Side-chain changes in a minibinder against a bacterial Hsp90 ATPase activator homologue

The binder covered a largely nonpolar surface where a helix, several strands and their connecting loops came together, presenting methionines, prolines and aromatic rings. The target was a bacterial Activator of Hsp90 ATPase homologue 1/2-like C-terminal domain-containing protein, and the binder was a 69-residue design with two helices. All structures and effects on binding described here came from computation, not from experiment.

Target sequence: MAASETTAQEFTVTRTFNAPRDAVWKAWTEREALEEWWGPKGCAIEVEQLDVSPGGIFHYSMGMPDGSKWWGIFHYVEVVKPERIVFVNSFSNESGDITRAPFSETWPKEIGNVVTFHEEGNKTRLELRGRPINVSAEEQAMFESMFGSMSQGFGGTFDQLDDYLATQK

Starting binder: SSEEEEEEQRRTMREMREEILERMRERLDAGGLSPEERREVIEEARRKLLLLRVFFAWMDPDLDVDDLQ

The binder's first helix lay against the target's helix around Met142, Met146 and Ser149, and reached the loop bearing Phe103. Its second helix ran past the target's Met64, Trp70, Phe91, Phe103 and Trp107. Each variant was made from, and compared with, the working design, meaning the best one up to that point.

(1) Binder Gln9, which hydrogen-bonded to the target's Ser149, was changed to Val, and Leu52, which rested against target Phe103, to Asp. The variant was a poorer predicted binder and was dropped. It could not be placed reliably on the target. Valine's side chain cannot hydrogen-bond and aspartate puts a charge beside an aromatic ring, so either might have been responsible.

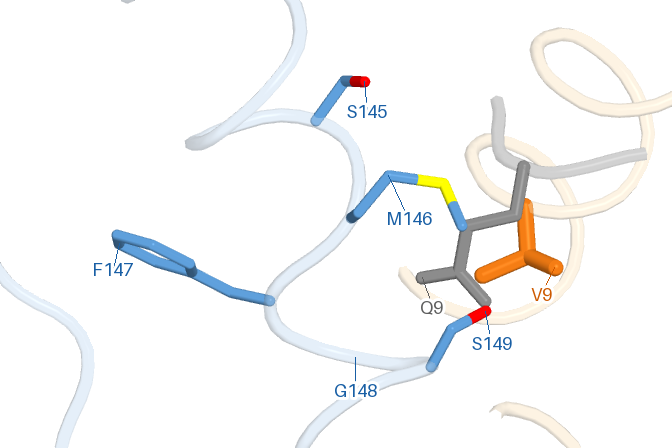
Gln9 to Val near target Met146 and Ser149; close-ups show the old side chain in gray, the new one in orange and target residues in blue. Each close-up shows one of several predicted models, with close polar atoms joined by dashes; some don't hold up in repeat predictions, and the text doesn't count them.

(2) Two changes fell in the binder's second helix, Leu51 to Glu and Phe55 to Arg. The leucine had touched the target's Met64, Trp70, Pro102 and Phe103, and the phenylalanine its Phe91, Phe103 and Trp107. The predicted effect was strongly negative, and no dependable bound structure emerged. Burying charges among these nonpolar residues would probably cost them their hydration with little in return.

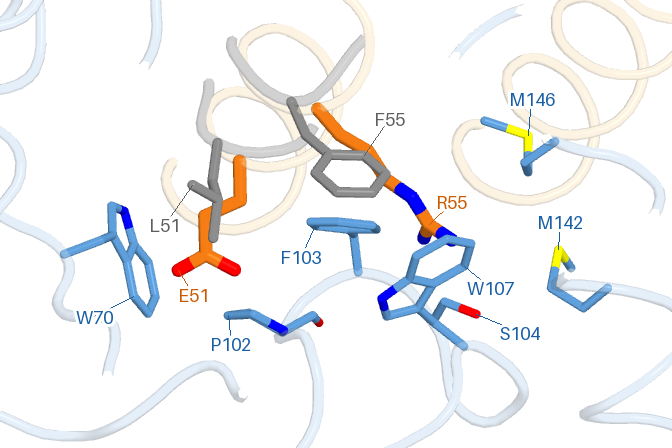
Leu51 to Glu and Phe55 to Arg, laid onto the working design's pose, with target Trp70, Phe103 and Trp107.

(3) The binder's Phe55, in that same aromatic cluster, was changed to Glu, and Arg47, which only grazed target Trp70, to Tyr. The pair was predicted to diminish binding greatly, leaving the variant's placement uncertain. Both charges had now fared badly at position 55, suggesting a need for a nonpolar side chain, although neither was tested alone.

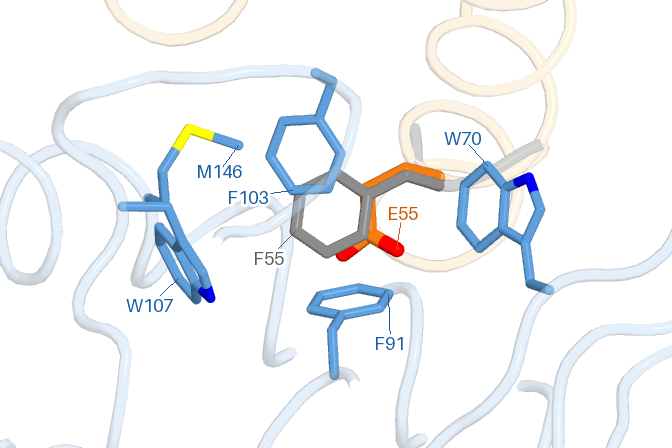
Phe55 to Glu, with target Phe91, Phe103 and Trp107.

(4) Near the binder's amino terminus, Glu5 was changed to Lys and Glu6 to Gln. The former had brushed the target's Ser145 and Gly148, the latter its Gln152. The predicted effect was neutral, and the working design stood. Neither new residue held a lasting contact, as might be expected at the wet rim of an interface. Elsewhere, binder Lys48 met target Trp70, without evident benefit.

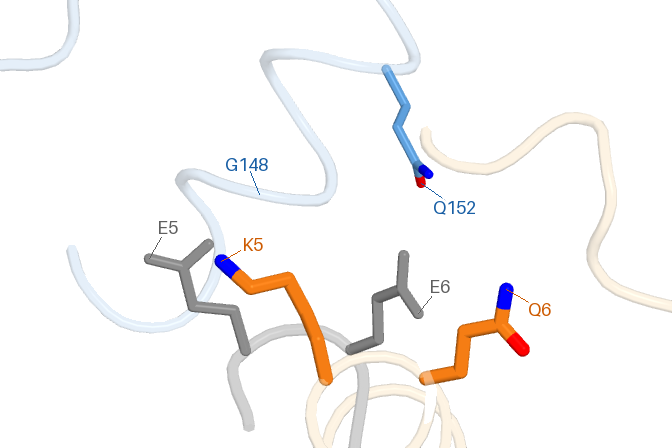
Glu5 to Lys and Glu6 to Gln, with target Gly148 and Gln152.

(5) Binder Gln9, the partner of target Ser149, was changed to Leu, and Val54, which lay against the target's Pro40, Met62, Met64 and Pro65, to Ile. Predicted binding was essentially unchanged, so neither was kept. Leu9 gave up the hydrogen bonds but lay against the target's Met146 and Ser149, while Ile54 exchanged Met62 for Cys43. Nonpolar contact may have offset the lost bonds, and position 54 apparently had room for one more carbon.

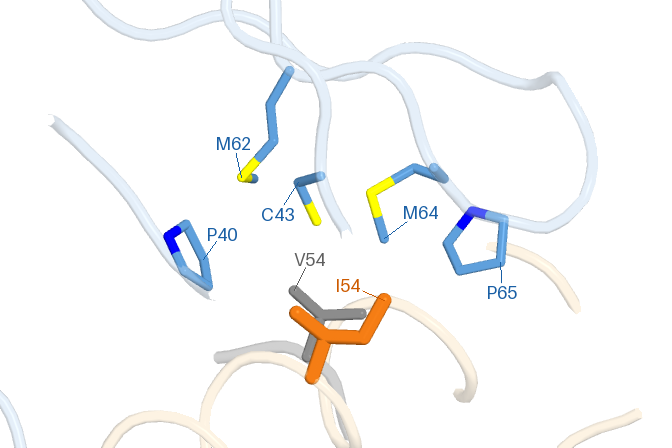
Val54 to Ile, with target Pro40, Cys43, Met62, Met64 and Pro65.

(6) The binder's Met16, which spanned the target's Phe103, Ser104 and Met142, was changed to Asn, and Val54, beside target Pro40 and Met64, to Tyr. This was a much poorer predicted binder, with no trustworthy model of the complex. Tyrosine may have been too bulky for the valine's place, or asparagine too short and polar for the methionine's.

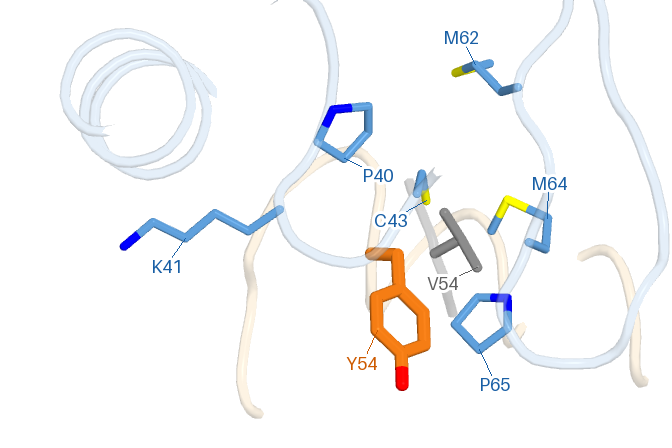
Val54 to Tyr, with target Pro40, Met62, Met64 and Pro65.

(7) This variant combined Lys48 to Pro with Leu51 to Pro. The binder's lysine had touched target Pro102, and its leucine had sat between the target's Met64, Trp70, Pro102 and Phe103. The changes were predicted to diminish binding sharply, and no reliable arrangement was found. Proline lacks the backbone amide hydrogen that a helix needs, so a pair one turn apart probably distorted the second helix.

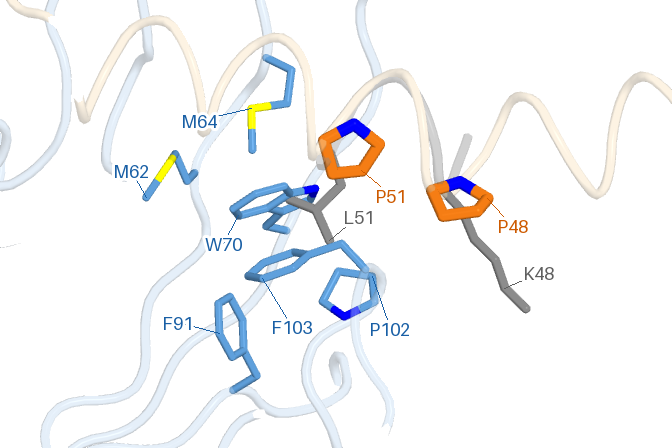
Lys48 to Pro and Leu51 to Pro, with target Met64, Trp70, Pro102 and Phe103.

(8) Binder Lys48, next to target Pro102, was changed to Gly, and Leu52, next to target Phe103, to Tyr. The predicted effect was negative, and the binder's position was again in doubt. Glycine removes the side chain and tends to loosen a helix, while tyrosine may have crowded the target's loop. The two possibilities could not be separated.

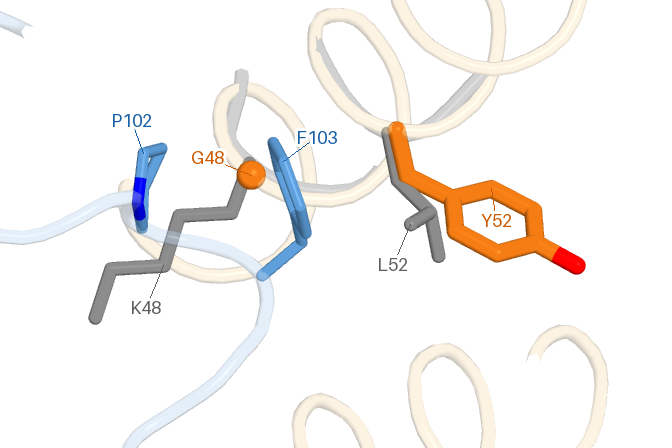
Lys48 to Gly and Leu52 to Tyr, with target Pro102 and Phe103.

(9) Two side chains of the binder's first helix were shortened, Gln9 to Asn and Met16 to Ala. The glutamine had bonded to target Ser149, and the methionine had covered the target's Phe103, Ser104 and Met142. The result was a poorer predicted binder. Asn9 still hydrogen-bonded to the serine but lost the bond to its backbone, and Ala16 scarcely reached Phe103. Both probably left the helix less closely fitted to the target.

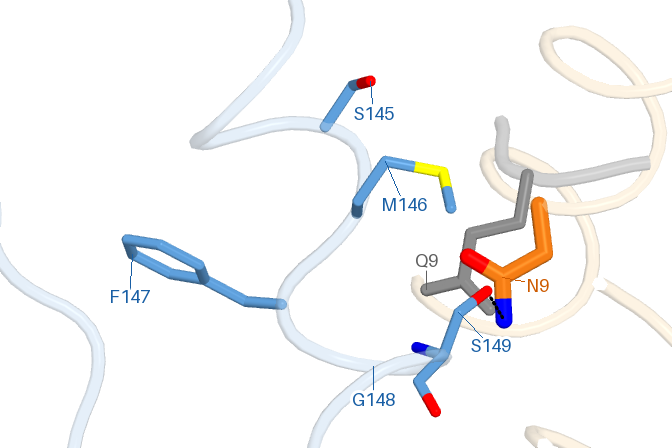
Gln9 to Asn, with target Ser145, Met146 and Ser149.

(10) The binder's Leu51, amid the target's Met64, Trp70, Pro102 and Phe103, was changed to Phe, and Phe56, which touched target Met146, to Ile. The pair was predicted neither to boost nor to diminish binding appreciably, and was set aside. Phe51 kept the leucine's partners and added Met62 and Phe91, whereas Ile56 made no persistent contact. The hollow around position 51 seemed to accept a ring, though a gain there could have masked a loss at 56.

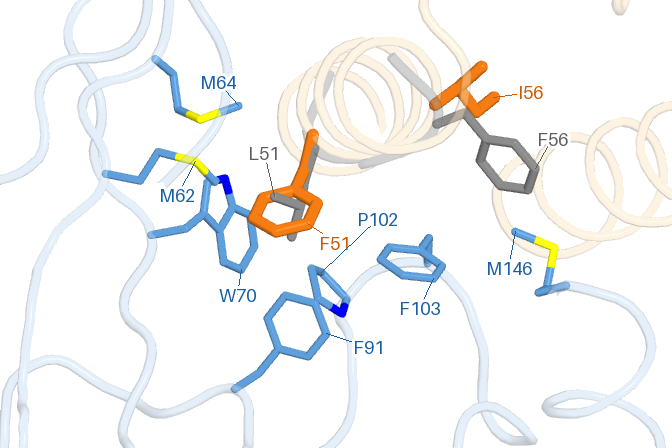
Leu51 to Phe and Phe56 to Ile, with target Met62, Trp70, Phe91, Phe103 and Met146.

(11) Binder Phe56, against target Met146, was changed to Leu, and Asp60, a loop residue just within reach of target Gln152, to Asn. The predicted effect was negligible, and the working design stayed as it was. Leu56 lost steady contact with the target, while Asn60 hydrogen-bonded to Gln152. With isoleucine and leucine both tolerated, the ring at position 56 appeared dispensable in this background.

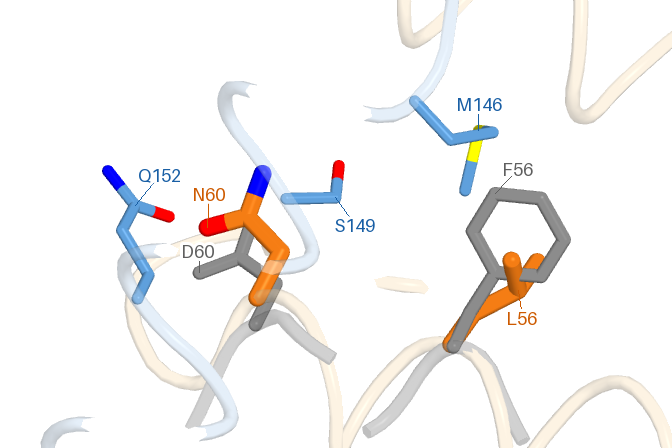
Phe56 to Leu and Asp60 to Asn, with target Met146, Ser149 and Gln152.

(12) The binder's Gln9, hydrogen-bonded to target Ser149, was changed to Glu, and Glu44, which had no regular partner on the target, to Met. Together they were predicted to boost binding, and the variant became the working design. Glu9 kept the bonds to Ser149 and also lay against the target's Met146 and Gly148. Met44 settled on target Trp70, as did binder Lys48, while binder Arg47 reached target Ser68 and Met13 reached Met146. A carboxylate accepts hydrogen bonds well and methionine suits an indole ring, so either change might have helped.

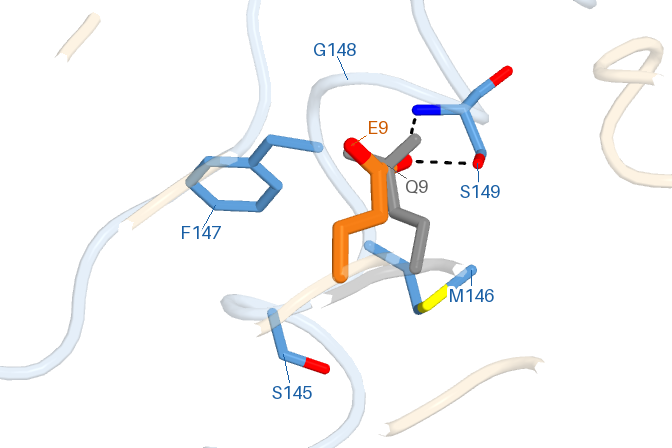
Gln9 to Glu, with target Met146, Gly148 and Ser149.

(13) Next came Val54 to Trp and Phe55 to Trp. In the new working design, the binder's valine touched the target's Pro40 and Met64, and its phenylalanine touched Phe91, Phe103 and Trp107. The predicted effect was negative. Trp54 spread over the target from Pro40 to Cys43, and Trp55 traded Phe91 for Met146, while binder Glu9 and Met13 lost Met146. The larger rings may have displaced the first helix, and a new salt bridge from binder Arg23 to target Glu105 did not compensate.

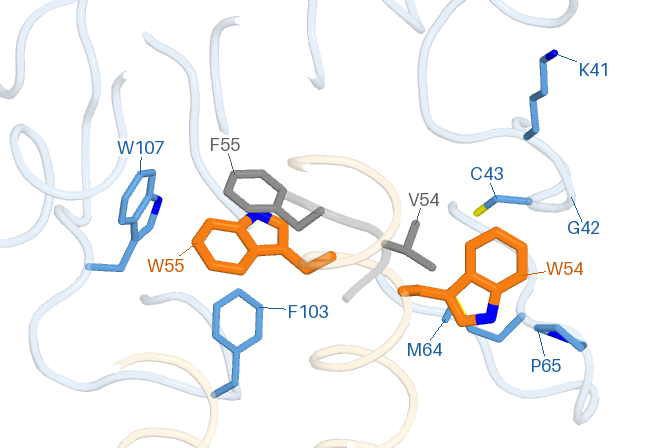
Val54 to Trp and Phe55 to Trp, with target Lys41, Cys43, Met64, Phe103 and Trp107.

(14) Binder Ile20, on target Phe103, was changed to Leu, and Leu50, on target Met64 and Asp66, to Trp. The variant was a far poorer predicted binder. Leu20 still met Phe103, but Trp50 abandoned the leucine's partners for Pro65, and the first helix lost some of its hold on the target's Met146 and Ser104. The tryptophan's bulk was the likelier cause, although it was not tested alone.

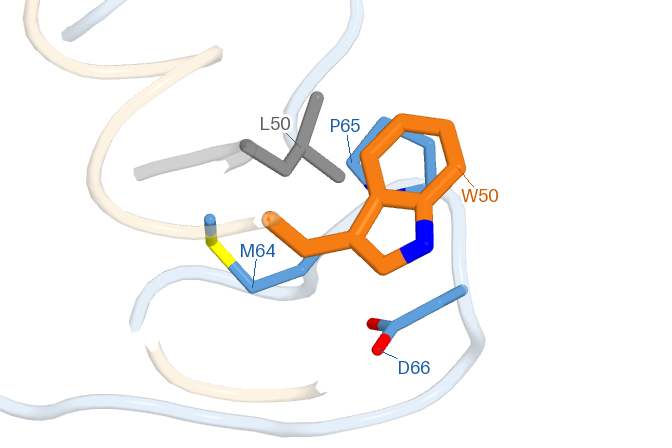
Leu50 to Trp, with target Met64, Pro65 and Asp66.

(15) The binder's Glu9, which bonded to target Ser149 and touched Met146 and Gly148, was changed to Phe, and Arg46, with no stable target contact, to Lys. Predicted binding hardly moved, and neither change was adopted. Phe9 lay on Met146 and Ser149 without hydrogen bonds, and Lys46 remained free. As with leucine earlier, nonpolar contact seemed able to replace the polar bonds at position 9.

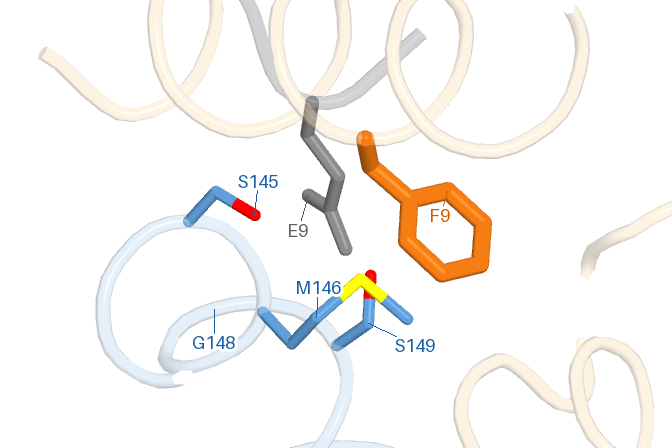
Glu9 to Phe, with target Met146, Gly148 and Ser149.

(16) Binder Glu9, beside target Met146 and Ser149, was returned to Gln, and Met44, on target Trp70, was changed to Lys. This was predicted to diminish binding. Gln9 touched only Ser149 and no longer bonded to its backbone. Lys44 and Lys48 were both off Trp70, and binder Arg47 left target Ser68. The loss supported the value of the pair from variant 12, without showing which member mattered more.

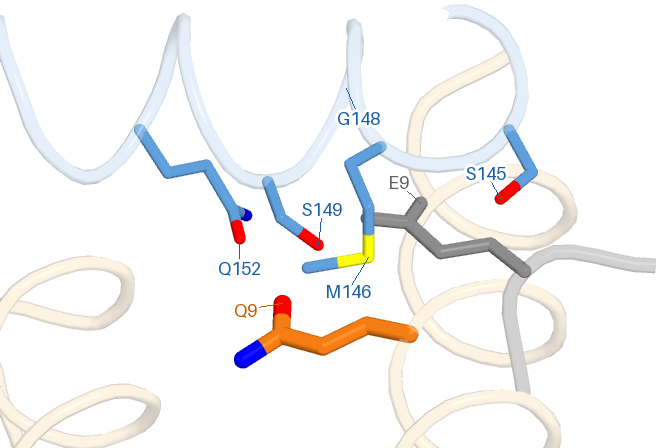
Glu9 to Gln, with target Met146, Gly148 and Ser149.

(17) The binder's Met16, touching the target's Phe103, Ser104, Met142 and Met146, was changed to Leu, and Glu43, close to the like-charged target Asp66, to Arg. The predicted effect was about nil, and the working design was retained. Leu16 kept only Met142, and Arg43 found no lasting partner. Relief of the repulsion may have balanced the lost contacts, or neither may have mattered much.

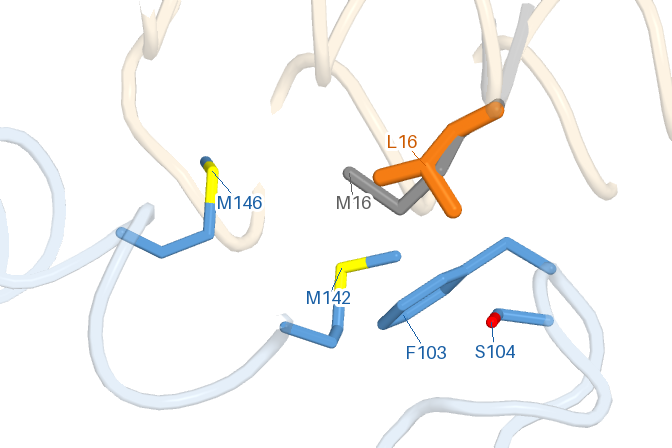
Met16 to Leu, with target Phe103, Ser104, Met142 and Met146.

(18) Binder Lys48, which lay on the target's Trp70 and Pro102, was changed to Arg, and Leu63, a loop residue without steady target contact, to Ser. The predicted effect was strongly positive, and both changes were carried forward. Arg48 kept the same partners, Ser63 stayed clear of the target, and binder Glu19 gained hydrogen bonds to target Ser104 and the backbone of Glu105. Arginine's flat guanidinium group can stack on tryptophan, and serine may have suited the loop better. The contacts did not fully explain so large a gain, or show which change produced it.

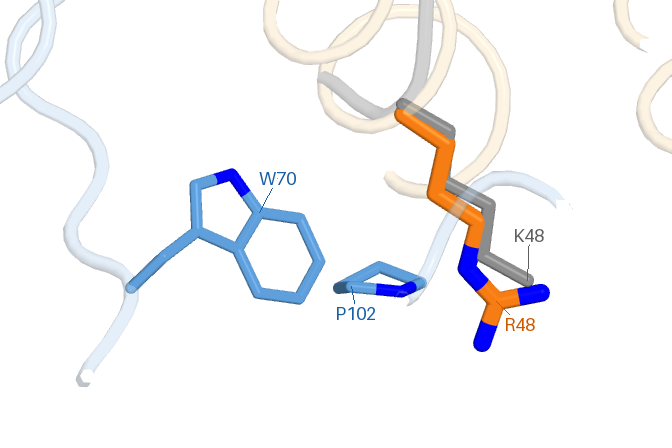
Lys48 to Arg, with target Trp70 and Pro102.

Variant 18 was the best design overall and a far better predicted binder than the starting one, with a confidently modelled interface. It carried Gln9 to Glu, Glu44 to Met, Lys48 to Arg and Leu63 to Ser.

Final binder: SSEEEEEEERRTMREMREEILERMRERLDAGGLSPEERREVIEMARRRLLLLRVFFAWMDPDSDVDDLQ

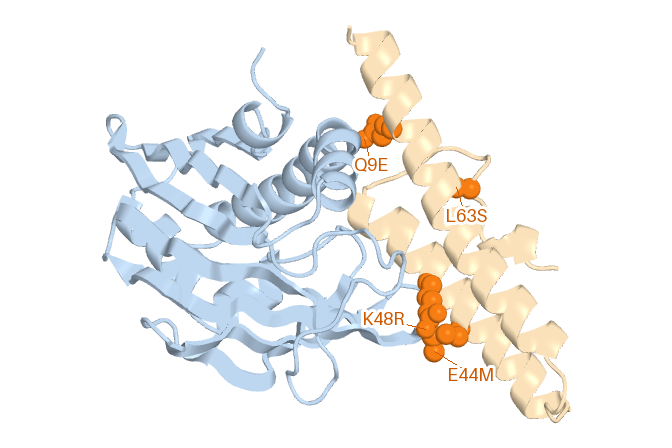
The final complex, with the target in pale blue, the binder in pale orange and side chains that differ from the start as orange spheres.

Because changes always came in pairs, preferences at single positions remained inferences. The predictions favored a nonpolar core on the binder's second helix: Leu or Phe at 51 and Phe at 55 against the target's Trp70, Phe91, Phe103 and Trp107, Val or Ile at 54 by Pro40 and Met64, and Leu at 50 and 52. On the first helix, they favored Met or Leu at 16 and a side chain at 9 that reached target Met146 and Ser149, whether a hydrogen-bonding Glu or a sizeable nonpolar residue. At the edge, they favored Met44 and Arg48 over target Trp70, in a design that also had Ser63 in the loop and Glu19 bonded to target Ser104. Binder positions 5, 6, 43, 46, 56 and 60 tolerated the changes tried. The predictions argued against charges at 51, 52 or 55, proline or glycine in the second helix, large rings at 50, 52 or 54, and short side chains at 9 or 16.